The target is a HicB family antitoxin from a type II toxin-antitoxin system of Betaproteobacteria: MVTFMAFVRRQADGSCTVEFPDLPGCVAVAAHPEHAGALAGDELARYLAALTQFGEPIPKPSSNAQLAHDPRRGNAELVAFGIDPRLLGLAHALTYHTL

The starting binder is an antibody Fv, numbered sequentially along each chain: VH: DVQLQQSGAELVRPGASVKLSCKASGYLTGYYPLHWVKQTPVHGLEWIGAIRPVAGSTAYSQKFKGKATKTADKSSSTAYMELRSLTSEDSAVYYCTIEVHFVDRGLYWGQGTLVTVSS VL: DIVMTQSPKSMSMSVGERVTLSCKASENVGRDVSWYQQKPEQSPKLLIYGASNRATGVPDRFTGSGSATDFTLTLSSVQAEDLADYYCGQELNLPLTFGAGTKLELK

Structure prediction before any mutation:
């Protein structure tokens, strides 16, 4: 299991943004917070699949401790997303969980 | 919103090369793959290849390997596709498209560039 | 390569009729199918993404459904401005692949 940490922010309009600091541009926006996990997990898996399809290396995930003090975090909640490394590059077999 | 502005129509001779451009604007567009798609009446919509502008990494359809070369200028958010050794079979409308996941997951299309190869 | 097969090739309908367009993938694409509308002399326009989500500004009469290999686009009540070619495409794997399209004509 490979784990990427995400910054999760609640917006004033009730929507939720999820941003992966180790994966520049990997962002999900959920109109309702209860959908944020699924949408972000789906975006994470597709982003990693795209890296593989384009021959780019998968970045080493930062630790919780490194990101806890990252200035980009601000008031964001840190949430862990796990992905099975055997599924990287398998565009339809996405698995994630929050920790 | 994402907007894609493509270069103007091209009239070229067989054996020549042409370089098409696609300027993408909008939030985070440099991080998403930008695809090139050919449209002809005979073959419909055909994927040529793609580039991830921030990294410059590319992928190509096997059919178009050696025909098409893609580059990007990430500072200007512009992708380029060069078609070489043109024949009449290369006459088509060429689209750039982008898959943007933070809004919608489908493809957003440029207006298309008509390439006409004639002697 | 994932082959996308659309049917019918064309159909003629009257305003107000219900229309169902079919798209079948040669292998499981999950929900990674989009539908596009192309009016004469225009570029394709996104209608539906993720099998069933309407893109911004798309009228409620357009409904997408399906998963895995079988997908449909339904117009609940065809309007005159819906005259166009309709394409499905999969965004799961490279190469991106598209159906041959369905031409919608009004009687």
């Amino acid at each position: 299991m490979v784990t990427f940490m995400a910054f999760v922010r609640r917006q004033a309009d009730g929507s939720c943004t999820v941003e992966f600091p180790d994966l520049p541009g990997c962002v999900a926006v959920a109109a309702h917070p209860e959908h944020a996990g699924a949408l972000a997990g789906d975006e994470l898996a597709r982003y990693l699949a795209a890296l593989t399809q384009f021959g780019e290396p998968i970045p080493k995930p930062s630790s919780n401790a490194q990101l806890a003090h990252d200035p980009r975090r601000g008031n964001a909640e840190l949430v862990a997303f796990g992905i099975d490394p055997r599924l990287l590059g398998l565009a339809h077999a996405l698995t994630y969980h929050t920790l | 919103d994402v907007q894609l502005q493509q270069s103007g129509a091209e009239l070229v001779r067989p054996g020549a090369s042409v370089k098409l451009s696609c300027k993408a604007s909008g939030y985070l567009t440099g991080y998403y793959p930008l695809h090139w798609v050919k449209q002809t009446p005979v073959h419909g919509l055909e994927w040529i290849g793609a580039i991830r502008p921030v990294a410059g990494s590319t992928a190509y359809s096997q059919k178009f390997k050696g025909k098409a070369t893609k580059t990007a200028d990430k500072s200007s958010s512009t992708a380029y596709m060069e078609l070489r050794s043109l024949t009449s079979e290369d006459s088509a409308v060429y689209y750039c498209t982008i898959e943007v996941h933070f809004v919608d997951r489908g493809l957003y299309w440029g207006q298309g560039t008509l390439v006409t190869v004639s002697s | 390569d994932i082959v996308m097969t659309q049917s019918p090739k064309s159909m003629s309908m009257s305003v107000g009729e219900r229309v169902t367009l079919s798209c079948k993938a040669s292998e499981n694409v999950g929900r990674d199918v989009s539908w596009y509308q192309q009016k004469p002399e225009q570029s394709p326009k996104l209608l539906i993404y993720g099998a069933s989500n309407r893109a911004t500004g798309v009228p409620d009469r357009f409904t997408g459904s399906g998963s895995a290999t079988d997908f449909t686009l339904t117009l609940s009540s065809v309007q005159a401005e819906d005259l166009a070619d309709y394409y499905c495409g999969q965004e799961l794997n490279l190469p991106l692949t598209f159906g041959a399209g369905t031409k919608l004509e009004l009687k």

At one end of the site, target Phe54 lies against heavy-chain Pro33, Ala50, Arg52, Ser57 and Ala59, while target Glu56 pairs with Arg52. In the middle, a target helix presents charged Asp42, Glu43 and Arg46 to CDR-H3 and light-chain Asp32. At the other end, CDR-H1 covers target Pro24, Gly25 and Val27. All structures and binding effects here are computed, not measured. Each variant is built on and compared with the best design so far, the incumbent.

Heavy-chain A55S and E99R together are expected to help. In CDR-H2, Ser55 hydrogen-bonds to target Glu56, which alanine only grazed. In CDR-H3, Arg99 reaches target Arg46 despite their like charges, whereas glutamate had no stable partner. Either substitution could be responsible, and both are carried forward.

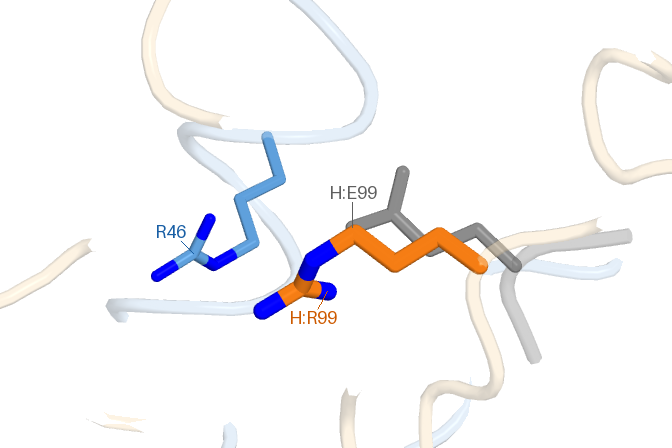
Heavy-chain E99R beside target Arg46, with the old side chain gray, the new one orange and the target blue. In every panel, a dashed line is a polar contact in that particular model; the text goes by what most predictions agree on, which may be fewer bonds.

Heavy-chain L28F and F102T with light-chain L94F give a poorer predicted binder. Phe28 loses leucine's contact with target Gly25 and Val27, while Thr102 still meets target Val29 and Phe94 still meets target Gln53 and Phe54. The lost CDR-H1 packing may contribute, and the incumbent stands.

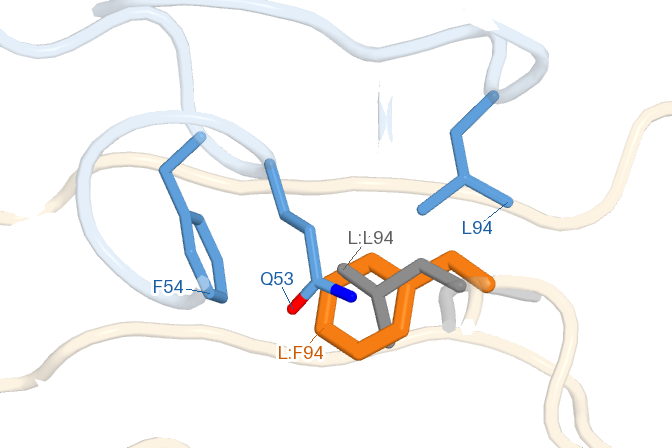
Light-chain L94F with target Gln53 and Phe54.

Combining heavy-chain I51M and R105L with light-chain L92Q is expected to hurt. Leu105 rests against target Arg46 but gives up arginine's salt bridges to Asp42 and Glu43. Gln92 trades contact with target Gly89 for a backbone hydrogen bond to Gln53, and position 51 stays peripheral. The binder also shifts on the target, making blame hard to assign.

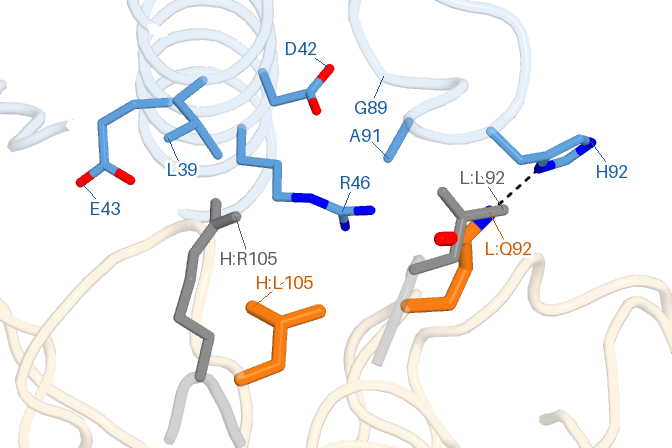
Light-chain L92Q and heavy-chain R105L with target Asp42, Glu43, Arg46 and Gly89.

The variant with heavy-chain L28P, S57T and R105K is a poorer predicted binder. Pro28 lets go of target Gly25 and Val27, and Lys105 pairs with target Asp42 but no longer Glu43. Thr57 keeps a hydroxyl bonded to target Glu56, so the visible losses lie elsewhere.

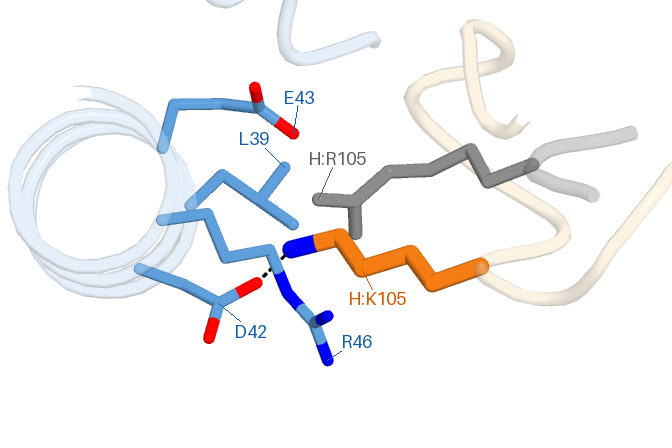
Heavy-chain R105K with target Asp42, Glu43 and Arg46.

Heavy-chain A50E is expected to hurt badly. This CDR-H2 alanine sits against target Phe54, and with glutamate there the binder cannot be placed reliably. A longer, charged side chain probably finds neither room nor enough water beside the aromatic ring.

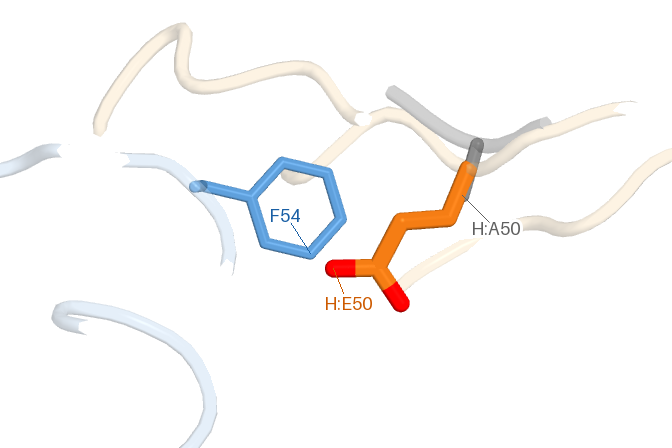
Heavy-chain A50E near target Phe54, with the variant laid onto the incumbent's pose.

With heavy-chain S57M and H101Y plus light-chain N93H, the design is a much poorer predicted binder. Met57 still touches target Phe54 and Glu56 but cannot supply serine's hydrogen bond. Tyr101 spreads across target Glu43, Arg46 and Tyr47 without histidine's hydrogen bond to Glu43, and position 93 remains marginal. Added bulk seems a poor exchange for these polar contacts.

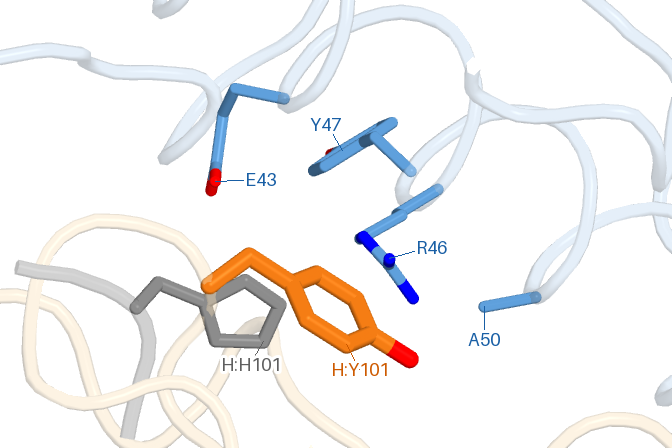
Heavy-chain H101Y with target Glu43, Arg46 and Tyr47.

Heavy-chain R52Y makes a far poorer predicted binder. Tyrosine keeps this CDR-H2 position against target Phe54 and Glu56 and even reaches Leu51, but the salt bridge to Glu56 disappears. Arginine's charge appears to be worth more than the extra packing.

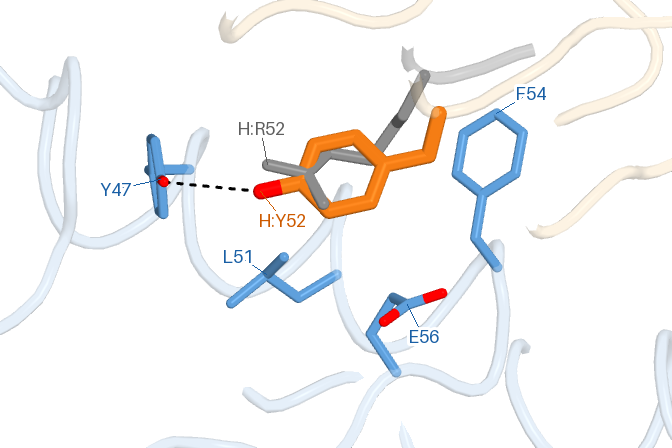
Heavy-chain R52Y with target Leu51, Phe54 and Glu56.

On its own, light-chain L94F is expected to hurt. The CDR-L3 ring meets target Gln53 and Phe54 just as leucine does, yet heavy-chain Leu28 leaves target Gly25 and Val27, and light-chain Leu92 leaves target Gly89. The larger side chain may disturb how the Fv sits.

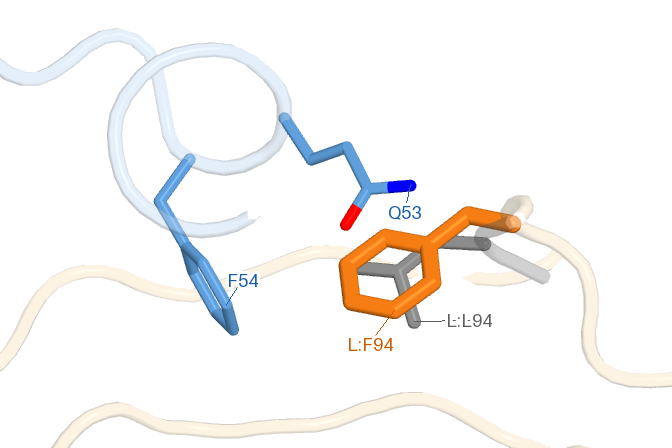
Light-chain L94F beside target Gln53 and Phe54.

A much poorer predicted binder results from heavy-chain P33L. Leucine preserves the contact with target Phe54, but in the same loop Leu28 loses target Gly25 and Val27, and Tyr31 loses target Pro24. Proline restricts its backbone, so it plausibly holds CDR-H1 in shape.

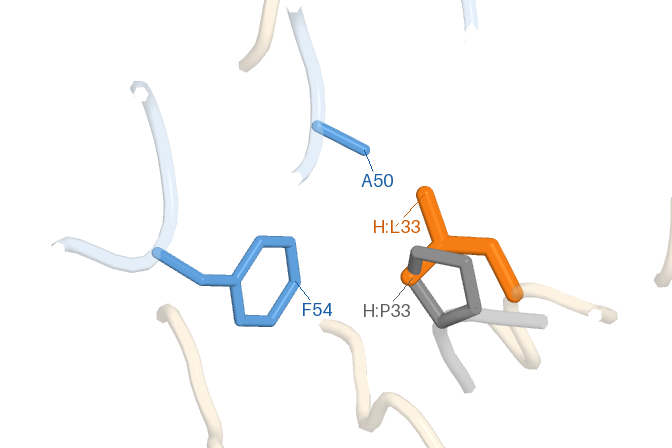
Heavy-chain P33L with target Ala50 and Phe54.

Pairing heavy-chain Y31H and F102V is expected to hurt. His31 retains tyrosine's contacts with target Pro24 and Gly25 and adds a hydrogen bond to the Pro24 backbone, while Val102 stays on target Val29. Light-chain Leu92 slips off target Gly89, but otherwise the contacts do little to explain the result.

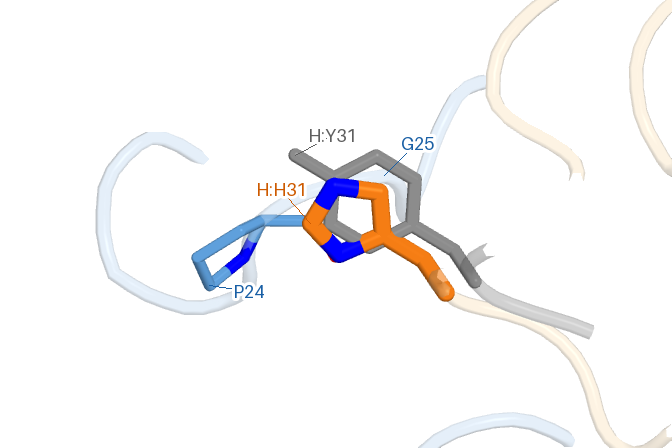
Heavy-chain Y31H with target Pro24 and Gly25.

Heavy-chain Y31N and P33V yield a far poorer predicted binder. Position 31 moves from target Pro24 and Gly25 to hydrogen-bond with Glu43 and touch Tyr47. Val33 stays on target Phe54, but heavy-chain Leu28 again comes away. This fits a shaping role for proline, though the two substitutions cannot be separated.

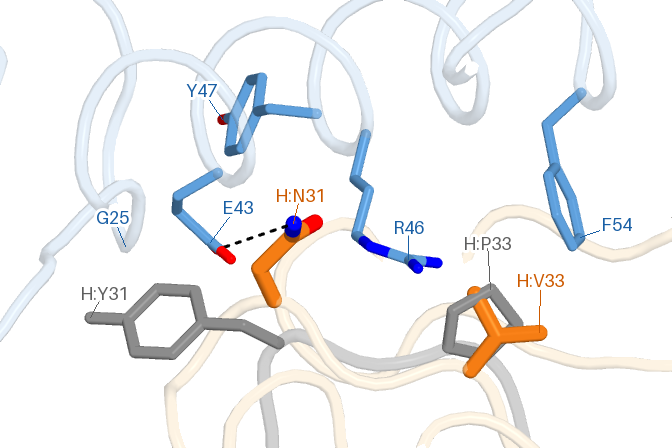
Heavy-chain Y31N and P33V with target Gly25, Glu43, Tyr47 and Phe54, the old binder laid onto the new pose.

Heavy-chain S57V is expected to hurt severely. Serine touches target Phe54 and hydrogen-bonds to Glu56, whereas valine leaves no trustworthy model of the complex. Since threonine kept that bond in a variant with a milder setback, and methionine lost it in one with a large setback, the hydroxyl probably matters.

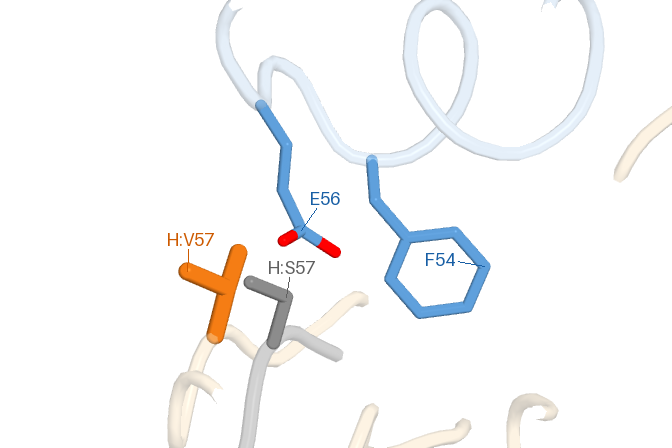
Heavy-chain S57V with target Phe54 and Glu56.

The heavy-chain R52F variant is a much poorer predicted binder. Its placement is too uncertain to read contacts from, but phenylalanine cannot reproduce arginine's salt bridge to target Glu56. As with tyrosine, the missing charge is the likely cause.

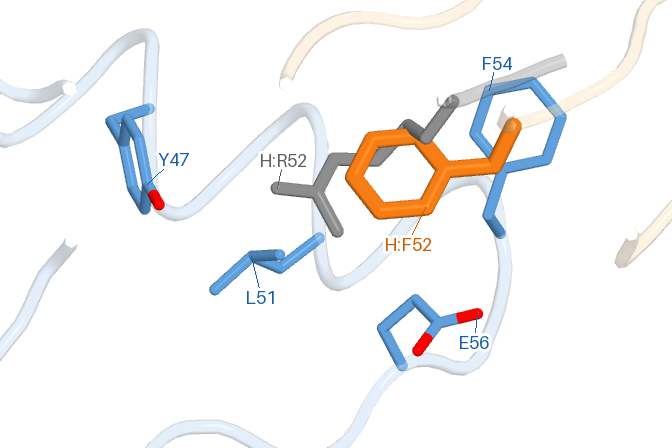
Heavy-chain R52F with target Tyr47, Leu51, Phe54 and Glu56.

Heavy-chain Y31L is expected to hurt. Leucine keeps target Gly25 but not Pro24, and nearby heavy-chain Leu28 loses its contacts too. Tyrosine's flat ring may cover this target loop better than a branched side chain can.

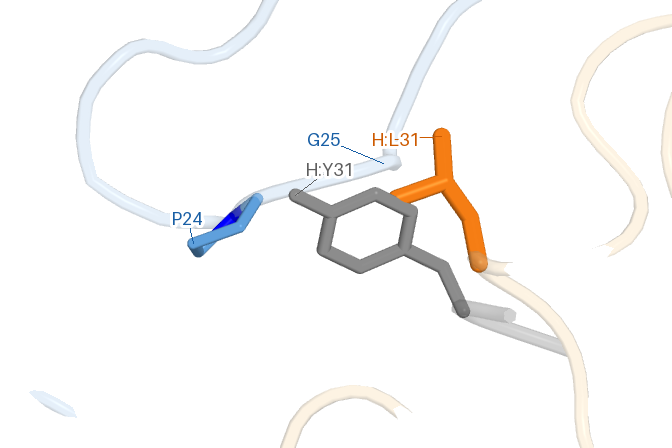
Heavy-chain Y31L with target Pro24 and Gly25.

Light-chain L92R produces a poorer predicted binder. In place of leucine's contact with target Gly89, arginine makes a backbone hydrogen bond to target Gln53 and both touches and hydrogen-bonds to His92. These gains do not explain the outcome, although taking a charge out of water may cost more than they return.

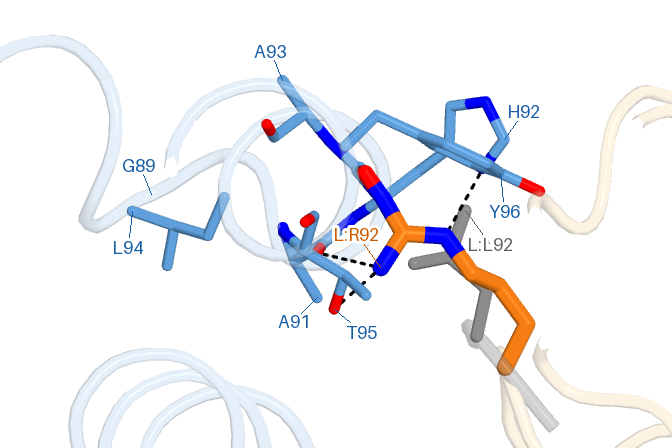
Light-chain L92R with target Gly89, Ala91 and His92.

Heavy-chain H101P is expected to help, and it joins the incumbent. Proline gives up histidine's hydrogen bond to target Glu43 but still touches that residue and reaches Val27. Heavy-chain Tyr32 settles against target Gly25, while heavy-chain Leu28 loses its contacts and Arg105 its salt bridge to target Asp42. With such mixed changes, the benefit may come from a better-shaped CDR-H3.

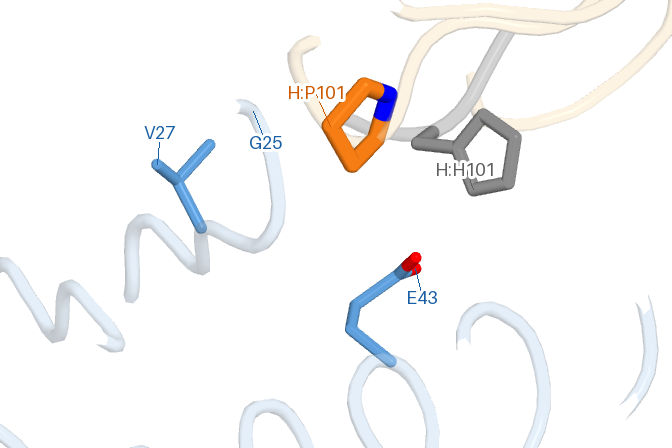
Heavy-chain H101P with target Gly25, Val27 and Glu43.

Heavy-chain Y32Q, P53I and V100D make a better predicted binder, and all are kept. Gln32 only brushes target Gly25, losing tyrosine's hydrogen bond to its backbone, and positions 53 and 100 have no lasting target contact before or after. Elsewhere on the heavy chain, Leu28 regains target Gly25 and Val27 and Phe102 meets target Val29, while Pro101 loses its contacts and Arg52 its packing against target Glu56. The gain may therefore be indirect, through rearranged loops, and no single substitution can claim it.

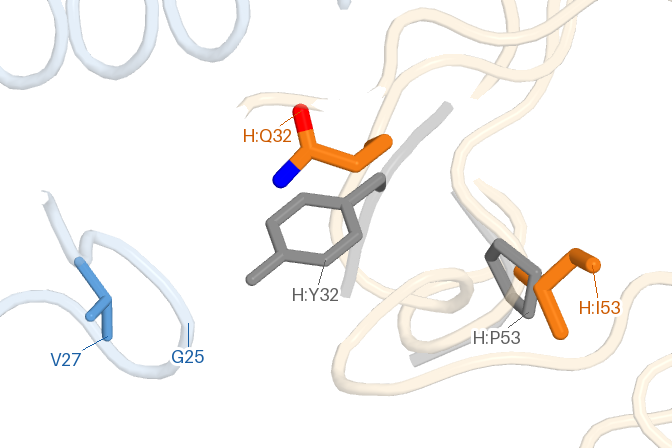
Heavy-chain Y32Q and P53I with target Gly25 and Val27.

The best design overall, a far better predicted binder than the start with a confidently modelled interface, carries heavy-chain Y32Q, P53I, A55S, E99R, V100D and H101P: VH: DVQLQQSGAELVRPGASVKLSCKASGYLTGYQPLHWVKQTPVHGLEWIGAIRIVSGSTAYSQKFKGKATKTADKSSSTAYMELRSLTSEDSAVYYCTIRDPFVDRGLYWGQGTLVTVSS VL: DIVMTQSPKSMSMSVGERVTLSCKASENVGRDVSWYQQKPEQSPKLLIYGASNRATGVPDRFTGSGSATDFTLTLSSVQAEDLADYYCGQELNLPLTFGAGTKLELK

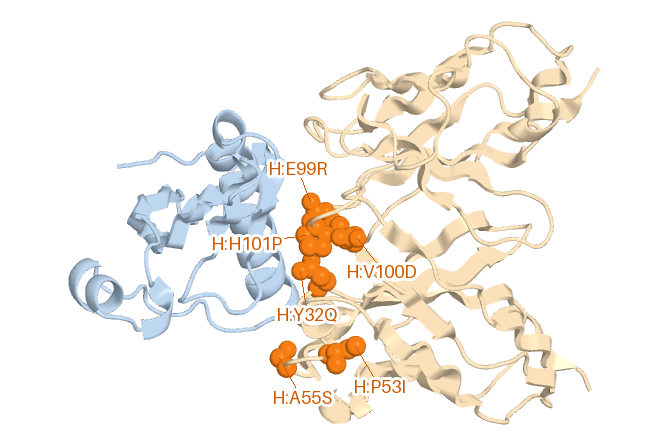
The whole final complex, with the target pale blue, the binder pale orange and side chains that differ from the start as orange spheres.

The predictions chiefly favor a close fit around target Phe54 and polar partners for Glu56. On the heavy chain, that means compact Pro33, Ala50 and Ala59 against the ring, a positive Arg52, and hydroxyls at 55 and 57. At the other end, they favor heavy-chain Leu28, Tyr31 and Phe102 laying nonpolar surface over target Pro24, Gly25, Val27 and Val29, with proline at heavy-chain 101.

Between these patches, the best design matches charges, pairing heavy-chain Arg99 with target Glu43 and light-chain Asp32 with target Arg46. Leucine is preferred to the replacements tried at light-chain 92 and 94.

The predictions argue most strongly against glutamate at heavy-chain 50, an aromatic at 52, losing the hydroxyl at 57 and replacing Pro33. They also caution against judging a substitution by its new contacts alone, since its effects can reach the far side of the interface.